The target is a glutaredoxin family protein from Actinomycetota.

Target sequence: MASRVVFYTKPGCHLCDDARGLLDAWAVPYEVVESDPRYELRVPVVELDGAVIAEAPIDERALARELGVRRRNSV

Starting antibody Fv, with heavy (HC) and light (LC) chains each numbered sequentially: VH: EVQLVQSGAEVKKPGESLKISCKGSGYTFTQNLIGWVRQMPGKGLEWMGVILPLSNFTRYSPSFQGQVTISADKSISTAYLQWSSLKASDTAMYYCARVYREITPDEIDFYMDVWGKGTTVTVSS VL: QSVLTQPPSASGTPGQRVTISCSGSSSNIGDNDVYWYQQLPGTAPKLFIYRNNERPSGVPDRFSGSKSGTSASLAISGLRSEDEADYYCAADEGLPLKWVFGTGTKVTVL

Co-folded model of the target and the binder:
């Protein structure tokens, strides 16, 4: 099954716009949800399969790892 | 054939503005990123930043944040590196490179696989 | 900005094996992939090694990369005069789309 990434944003959120651009640059497919009342004060928020894996302020290194972007090779 | 064609050499004075270009061909320009690399005379390579032309998303090296502007015009498959006010210390070779996005089910990897020939910028009084 | 440390020079005679070290940290080489670039005199860099030890099409198999801990190495076996160039390592600096380059090594063929 493909992983389900959901990106939560709101109008006028510059941090959200930057985080969205990062997901685009990483070629991560995601759904967009605007103005979710649960996250209004926390956006940008990223969920993976229903679990919040990142929120403001975004730790980009941790987010890349959770999404499988540029992972360290294991032996 | 994937190619990056960079604009010609520039001779400038301190305080002048400059915008140099990097035109991509032979691939889908908007689907990969363009990186910029500086090489000062007799020195090594320095990563400056990247852009995704599809969205104009950018990331800069901390050493270059606020010092240059990276931009793109996807309608003509061209990326740009721009200074508002050149300094003598900006004298260098500037390369653009395609950042290839290698996508697998488990990971996404990025590497600079095709390079332009460089643009020499000379800034002197 | 961080930098990866390389010896400033290395040399060998034709047919010899030359190795170039690249020293970094856990946040770059330790946790991330290493890349190697060849820069012939007066030309743009060319990707020779990616993902620590993989070669793009057209790069001879006498070029090999390895990494251990926070260090990486490029080996050139069967050294040829056309290998005389500057060689740079590079690694991700803890974040995709952010690289740090090595100081460069000039390889001389005697």
């Amino acid at each position: 099954m493909a992983s389900r990434v959901v990106f939560y944003t709101k109008p006028g959120c510059h941090l959200c716009d930057d985080a969205r651009g990062l997901l685009d640059a990483w070629a991560v497919p995601y759904e967009v949800v605007e103005s979710d009342p649960r996250y209004e004060l926390r956006v940008p928020v990223v969920e993976l399969d229903g679990a919040v894996i990142a929120e403001a302020p975004i730790d980009e290194r941790a987010l890349a790892r959770e999404l499988g972007v540029r992972r360290r090779n294991s032996v | 054939e994937v190619q990056l064609v960079q604009s010609g050499a520039e001779v400038k004075k301190p305080g002048e503005s400059l915008k140099i270009s990097c035109k991509g061909s032979g691939y889908t320009f908007t689907q990969n990123l363009i990186g910029w690399v500086r090489q000062m005379p007799g020195k090594g390579l320095e990563w400056m930043g990247v852009i995704l032309p599809l969205s104009n998303f950018t990331r800069y090296s901390p050493s270059f944040q606020g010092q240059v502007t990276i931009s793109a015009d996807k309608s003509i498959s061209t990326a740009y590196l721009q200074w508002s006010s050149l300094k003598a210390s900006d004298t260098a070779m500037y390369y653009c490179a395609r950042v290839y996005r290698e996508i697998t089910p488990d990971e996404i990897d990025f590497y600079m696989d095709v390079w332009g020939k460089g643009t020499t910028v000379t800034v002197s009084s | 900005q961080s930098v990866l440390t390389q010896p400033p020079s290395a040399s060998g005679t034709p047919g010899q094996r030359v190795t170039i070290s690249c020293s970094g940290s856990s946040s770059n080489i330790g946790d991330n992939d290493v890349y190697w670039y060849q820069q012939l005199p007066g030309t743009a860099p060319k990707l020779f090694i990616y993902r620590n030890n993989e070669r793009p099409s057209g790069v001879p198999d006498r070029f090999s990369g390895s990494k251990s801990g926070t260090s990486a190495s490029l080996a050139i076996s069967g050294l040829r005069s056309e290998d005389e160039a500057d060689y740079y390592c590079a690694a991700d600096e803890g974040l995709p789309l952010k690289w740090v380059f090595g100081t460069g090594t000039k390889v001389t063929v005697l």

All structures and binding outcomes here were predicted by computer, not measured.

## Step 1: HC E107W

When HC E107W was introduced, the predicted complex was about as tight as the starting design, the first baseline. HC Glu107, in CDR-H3, had only grazed target Gly68, Arg71 and Asn73. Tryptophan lay against target Arg70 and Arg72, as aromatic rings often do with arginine, but LC Pro96 lost contact with target Val69. Gain and loss may have cancelled, and the substitution was not kept.

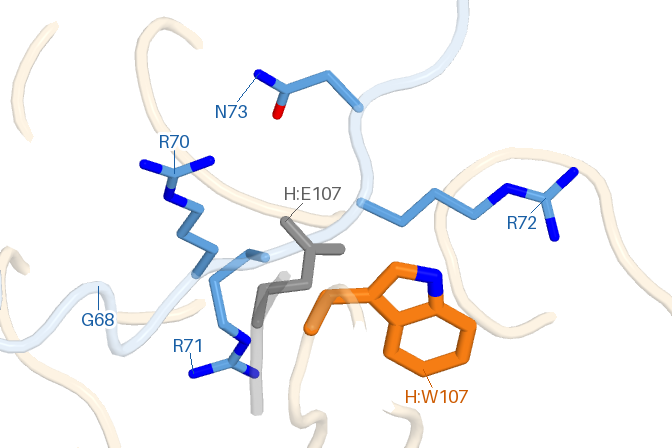
HC E107W near target Arg70 and Arg72, with the old side chain gray, the new one orange and target residues blue. Dashes in these pictures mark polar contacts in a single prediction; the discussion ignores those that don't recur across predictions.

## Step 2: HC I108S

With HC I108S applied, predicted binding was maintained, and the baseline stood. In CDR-H3, isoleucine had rested on target Ala27 and Val69, whereas the smaller serine reached only Val69. Elsewhere, LC Leu97 met target Trp26, and HC Arg59 lost its salt bridge to target Asp18. The full bulk of isoleucine seemed dispensable.

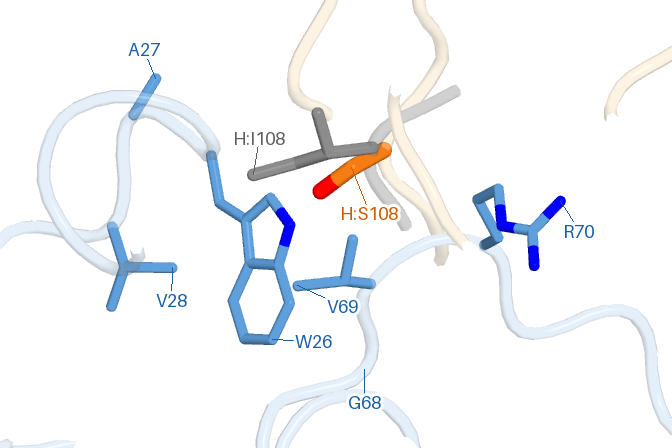
HC I108S beside target Trp26, Ala27 and Val69.

## Step 3: LC D33M

The LC D33M variant was set against the baseline, and its computed binding was indistinguishable. This CDR-L1 residue brushed target Asn73 as aspartate and target Arg71 as methionine, so it was probably too peripheral here for its charge to matter. The bridge from HC Arg59 to target Asp18 again disappeared, and the variant was set aside.

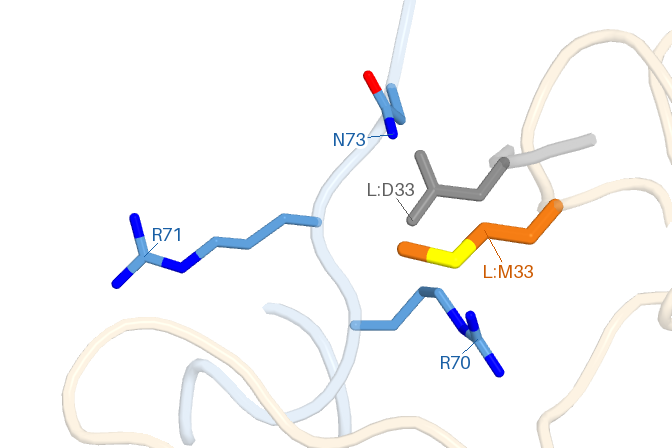
LC D33M near target Arg70, Arg71 and Asn73.

## Step 4: HC F57G, R59W and F110D

As a result of HC F57G, R59W and F110D, a great deal of predicted affinity was lost. In CDR-H2, Phe57 had covered target Gly21, Leu22 and Ala25, and Arg59 had paired with target Asp18 and Glu60. In CDR-H3, Phe110 had lain on target Ala25, Trp26 and Val69.

The variant could not be placed reliably. Stripping rings from a nonpolar surface and removing a complementary charge were both plausible costs, but the blame could not be divided among the substitutions.

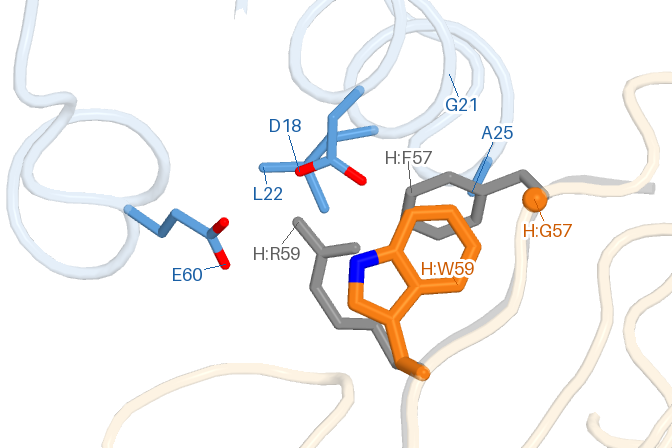
HC R59W and F57G, laid onto the baseline pose, with target Asp18, Gly21, Leu22, Ala25 and Glu60.

## Step 5: HC R101F, E107S and I108P

Here is what HC R101F, E107S and I108P did together: they lowered predicted affinity. HC Arg101 had hydrogen-bonded to the backbone of target Asp24 and Ala25, which a phenylalanine side chain cannot do. HC Glu107 had been marginal, while proline may have distorted CDR-H3 where Ile108 met target Ala27 and Val69. With no dependable model of the new complex, these explanations remained conjecture.

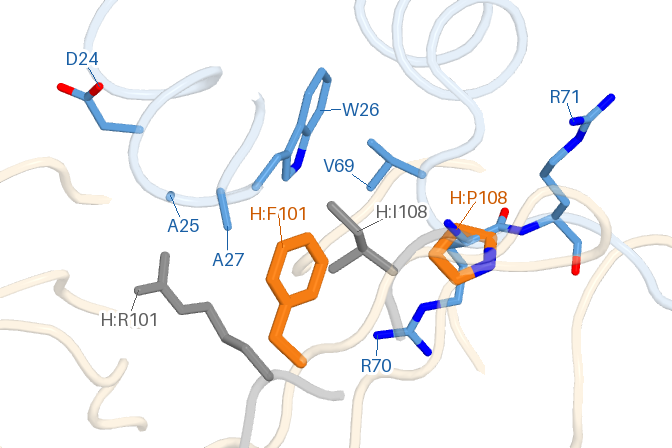
HC R101F and I108P, laid onto the baseline pose, with target Asp24, Ala25, Ala27 and Val69.

## Step 6: LC D92P

When LC D92P was introduced, modelled binding was essentially no different, so the baseline remained. Aspartate in CDR-L3 had leaned on target Arg70 and formed a salt bridge with it, while proline made no lasting contact. HC Glu107, however, settled against target Arg71 and Arg72 and hydrogen-bonded to the latter's backbone, perhaps compensating.

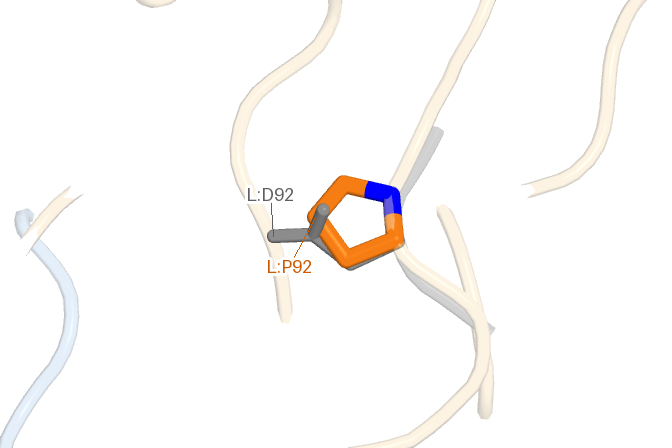
LC D92P, with the old binder laid onto the new pose and no target residue near enough to draw.

## Step 7: HC F110Y

With HC F110Y applied, predicted binding was reduced. Phenylalanine had sat against target Ala25, Trp26 and Val69, and with tyrosine the binder's placement became uncertain. The only addition was a hydroxyl group, which is costly to bury without a hydrogen-bond partner. This suggested that the patch preferred a wholly nonpolar ring.

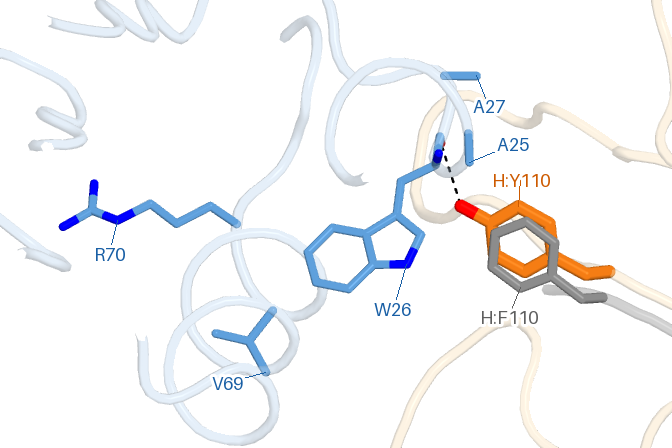
HC F110Y beside target Ala25, Trp26 and Val69.

## Step 8: LC D92E

Set against the baseline, the LC D92E variant was comparable in predicted binding and was not adopted. The longer acid bridged to target Arg71 instead of Arg70, and the binder shifted. HC Glu107 gained contact with target Arg70 and Arg72, but LC Pro96 left target Val69 and Arg70, and LC Arg51 approached the like charge of target Arg72. The trade appeared to be even.

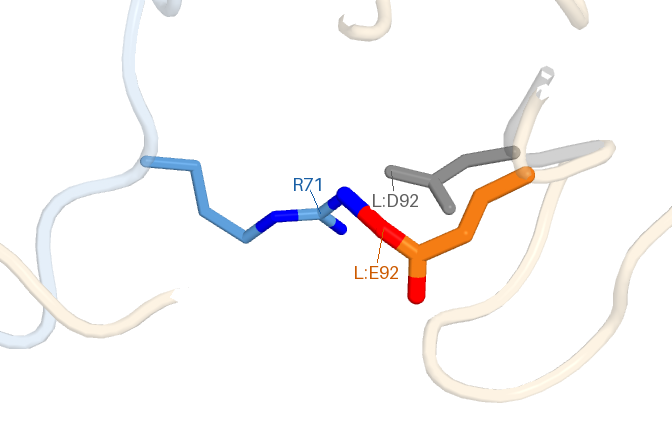
LC D92E with target Arg71, the old binder laid onto the new pose.

## Step 9: HC D109S, LC S27R and LC Y35I

As a result of HC D109S, LC S27R and LC Y35I, predicted affinity was neither gained nor lost, and none was kept. HC position 109 and LC position 35 had no persistent target contact before or after. LC Ser27 had skimmed target Arg61, and arginine put a like charge beside it. HC Glu107 gained contact with target Arg71, while HC Arg59 lost its bridge to target Asp18. Any repulsion was apparently mild or offset.

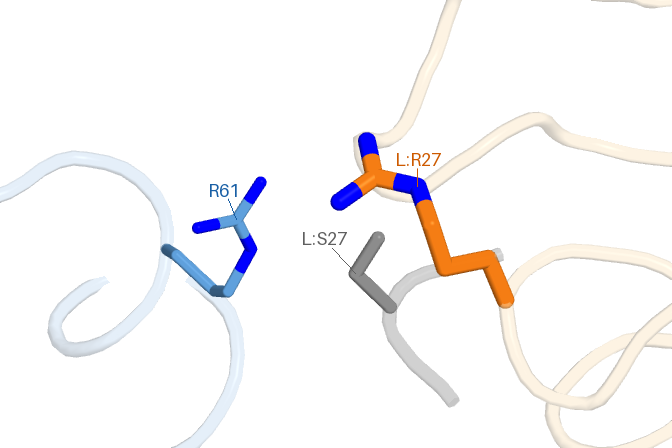
LC S27R beside target Arg61.

## Step 10: HC F57L, LC S27Q and LC G30D

Here is what HC F57L, LC S27Q and LC G30D did: they left computed affinity about level, and the baseline in place. HC Leu57 still covered target Gly21 and Leu22, though not Ala25, so a smaller hydrophobic residue seemed adequate. Neither new CDR-L1 residue engaged the target. LC Gly94 also lost its hydrogen bond to target Arg61, and LC Pro96 its contact with target Val69.

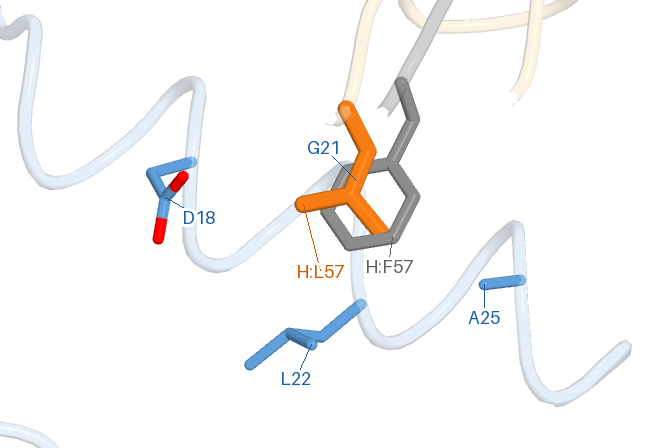
HC F57L near target Gly21, Leu22 and Ala25.

## Step 11: LC G94L

When LC G94L was introduced, the modelled complex was no tighter or weaker to speak of. The backbone of this CDR-L3 glycine had hydrogen-bonded to target Arg61, and leucine rested against that arginine instead. One interaction seemingly replaced another of similar worth, and glycine stayed.

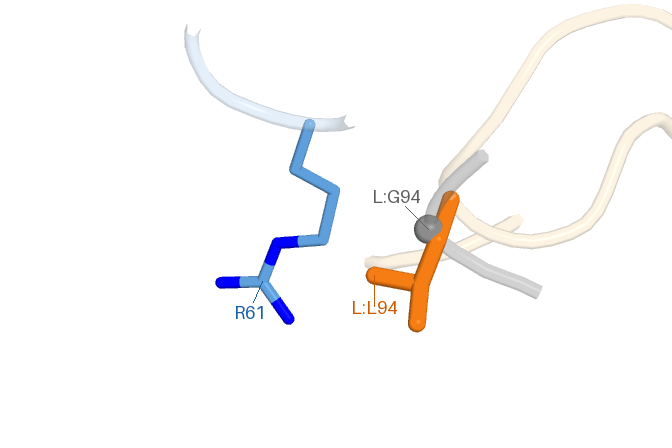
LC G94L beside target Arg61.

## Step 12: LC N52L

With LC N52L applied, predicted binding was enhanced, and this variant became the baseline. Neither asparagine nor leucine at this CDR-L2 position touched the target consistently. The backbone hydrogen bond to target Arg61 passed from LC Gly94 to LC Glu93, but the contacts did not explain the improvement.

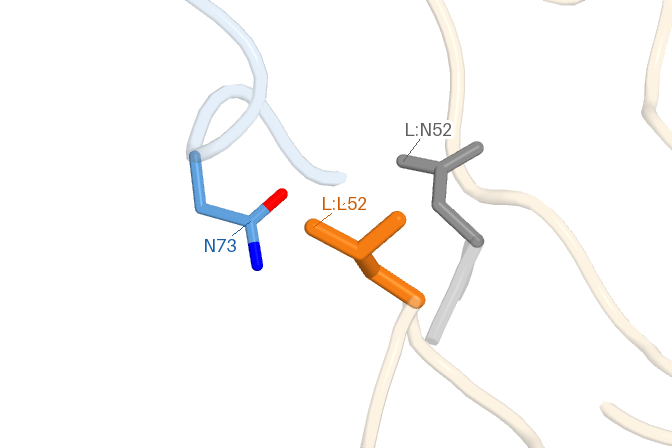
LC N52L with target Asn73.

## Step 13: HC I103L, HC I108L and LC D33I

The variant carrying HC I103L, HC I108L and LC D33I was set against the new baseline, and its computed binding was inferior. Both CDR-H3 isoleucines had rested on target Ala27. HC Leu103 scarcely reached it, and HC Leu108 lay on target Val69 instead. LC position 33 still only brushed target Asn73, while LC Leu52 picked up target Val75. Leucine branches farther from the backbone than isoleucine and may have fitted Ala27 less well, although none of these substitutions was tested alone.

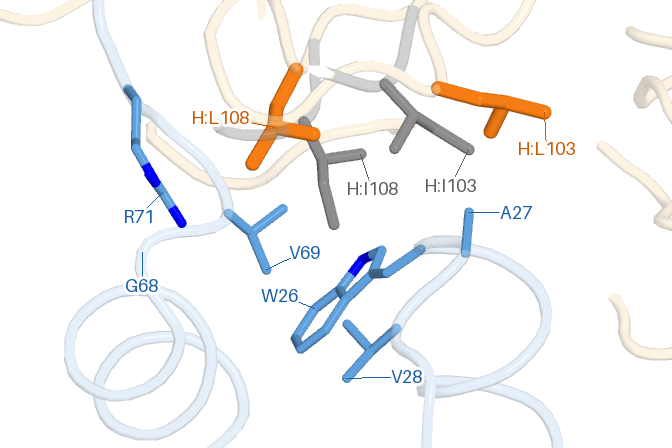
HC I108L and I103L near target Trp26, Ala27 and Val69.

## Step 14: HC E107D

As a result of HC E107D, predicted affinity fell. In this baseline, glutamate had lain against target Arg71. Aspartate met target Arg70 and Arg72 and formed a salt bridge with the latter. Meanwhile, HC Phe110 lost target Val69, LC Pro96 lost target Ala64, and LC Leu97 lost target Ala25. The new charge pair was probably worth less than the nonpolar packing given up.

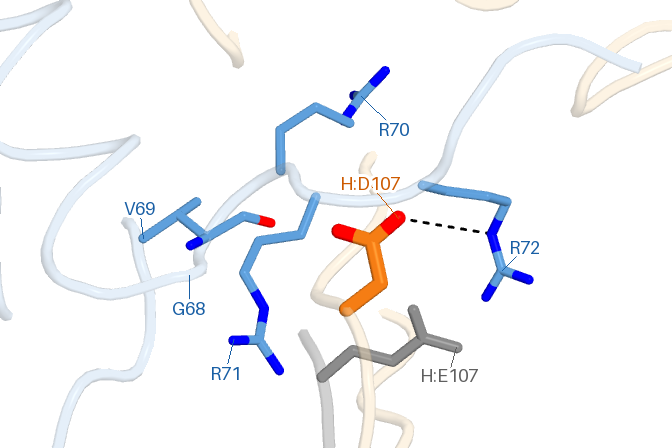
HC E107D near target Arg70, Arg71 and Arg72.

## Step 15: LC P96L

Here is what LC P96L did to this binder: it raised predicted affinity greatly, and it joined LC N52L in the baseline. The CDR-L3 proline had contacted target Trp26, Ala64, Val69 and Arg70. Leucine lay against target Glu60 instead, and the binder repositioned. Neighbouring LC Leu95, originally on Glu60, now sat against target Val69, Arg70 and Arg71, with a backbone hydrogen bond to target Trp26.

HC Phe57, Ile108 and Phe110 gained packing with target Asp18, Trp26 and Ala25, respectively. In exchange, HC Arg101 left target Ala27, HC Phe110 left target Val69, and LC Glu93 lost its bond to target Arg61. Because proline restricts the backbone, replacing it may have let the loop, and with it the whole interface, settle into a better fit.

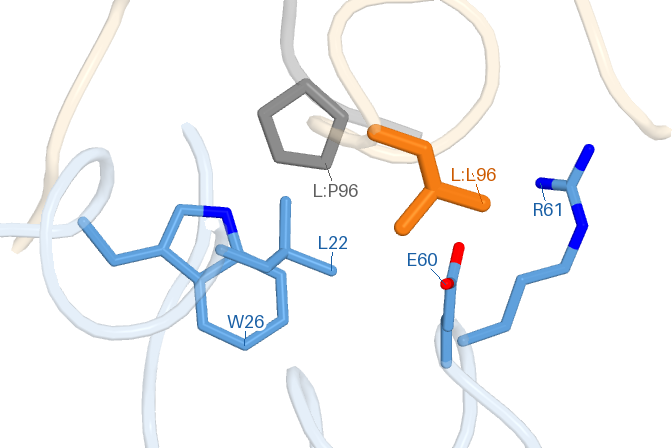
LC P96L with target Leu22, Trp26, Glu60 and Arg61, the old binder laid onto the new pose.

## Step 16: HC E107D, LC D31S and LC L95Y

When HC E107D, LC D31S and LC L95Y were introduced, the predicted complex was tighter, and all three were carried forward. The binder shifted again. HC Glu107 had by now stretched along target Arg70 to Asn73, with a salt bridge to Arg72, and aspartate bridged to both Arg70 and Arg72. LC Asp31 had made no stable contact, whereas serine formed backbone hydrogen bonds with those arginines. LC Tyr95 kept the bond to target Trp26 and the packing on Val69 and Arg70, exchanging Arg71 for Ala64.

HC Asp106 also engaged target Arg72, and LC Asn32 hydrogen-bonded to target Arg70. HC Arg101 gave up its bonds to target Asp24 and Ala25, and HC Ile108 left target Trp26. A closer hold on the arginine-rich loop probably explained the gain. HC E107D alone had been unfavorable in step 14, so either its effect depended on context or its companions outweighed it.

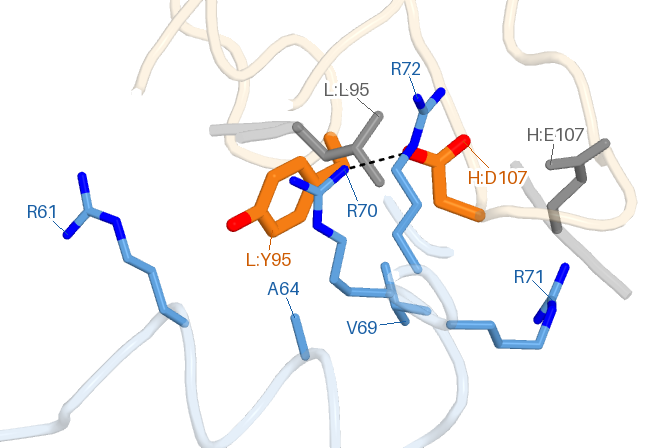
HC E107D and LC L95Y with target Ala64, Val69, Arg70 and Arg72, the old binder laid onto the new pose.

## Step 17: HC R101L

With HC R101L applied, predicted binding was sharply reduced, and arginine was retained. In this baseline it had only light contact with target Ala25, Trp26 and Ala27. Leucine pressed against Trp26, and the binder moved. HC Ile103 met target Trp26 and Ala64, and HC Ile108 met target Arg61, but HC Asp106 lost its backbone pairing with target Arg71 and Arg72 and its packing on Arg72. Despite touching so little, HC Arg101 may have held CDR-H3 in the shape this pairing required.

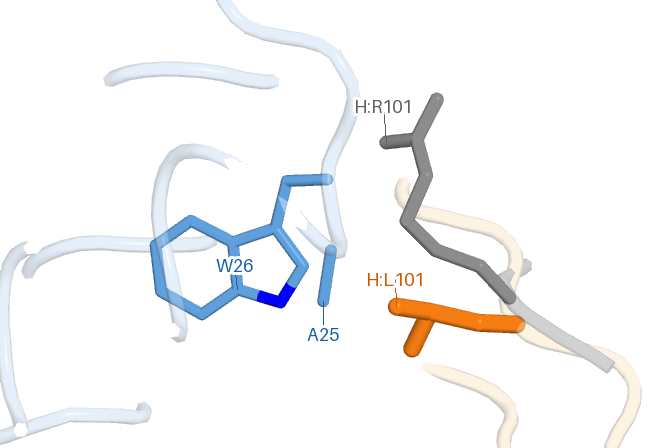
HC R101L with target Ala25 and Trp26, the old binder laid onto the new pose.

## The final design and its lessons

The best design came from step 16 and carried HC E107D with LC D31S, N52L, L95Y and P96L. It was predicted to bind far better than the starting design, with a confidently modelled interface.

Final sequence: VH: EVQLVQSGAEVKKPGESLKISCKGSGYTFTQNLIGWVRQMPGKGLEWMGVILPLSNFTRYSPSFQGQVTISADKSISTAYLQWSSLKASDTAMYYCARVYREITPDDIDFYMDVWGKGTTVTVSS VL: QSVLTQPPSASGTPGQRVTISCSGSSSNIGSNDVYWYQQLPGTAPKLFIYRLNERPSGVPDRFSGSKSGTSASLAISGLRSEDEADYYCAADEGYLLKWVFGTGTKVTVL

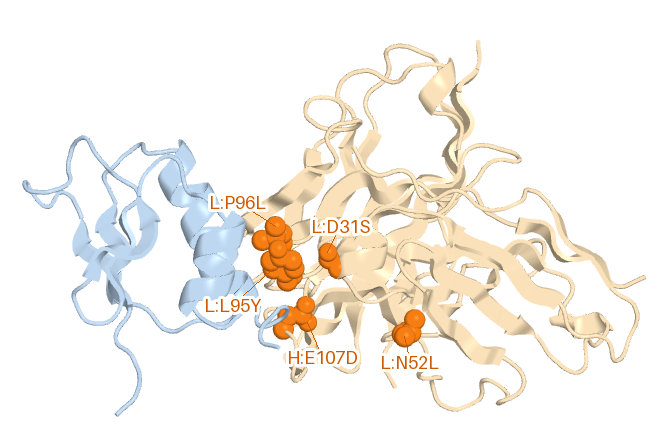
The final complex, with the target pale blue, the binder pale orange and side chains that differ from the start as orange spheres.

The predictions favored nonpolar cover for the target's helices. That meant phenylalanine at HC 110 against target Ala25 and Trp26, and phenylalanine or leucine at HC 57 against target Gly21 and Leu22. Leucine at LC 96, beside target Glu60 and Arg61, gave the clearest gain, while tyrosine at LC 95 covered target Ala64 and Val69 as part of a favorable combination. Leucine at LC 52 helped without an evident contact.

For the target's Arg70 to Arg72 loop, they favored acidic and hydrogen-bonding partners: HC Asp107, LC Ser31, Asn32 and Asp33, and the CDR-H3 backbone around HC Asp106. Charges were also matched between HC Arg59 and target Asp18 and Glu60, and between LC Glu93 and target Arg61.

They argued against a hydroxyl on the HC 110 ring, against leucine in place of HC Arg101 and, more tentatively, against exchanging HC Ile103 and Ile108 for leucines or gaining a salt bridge at the expense of nonpolar packing.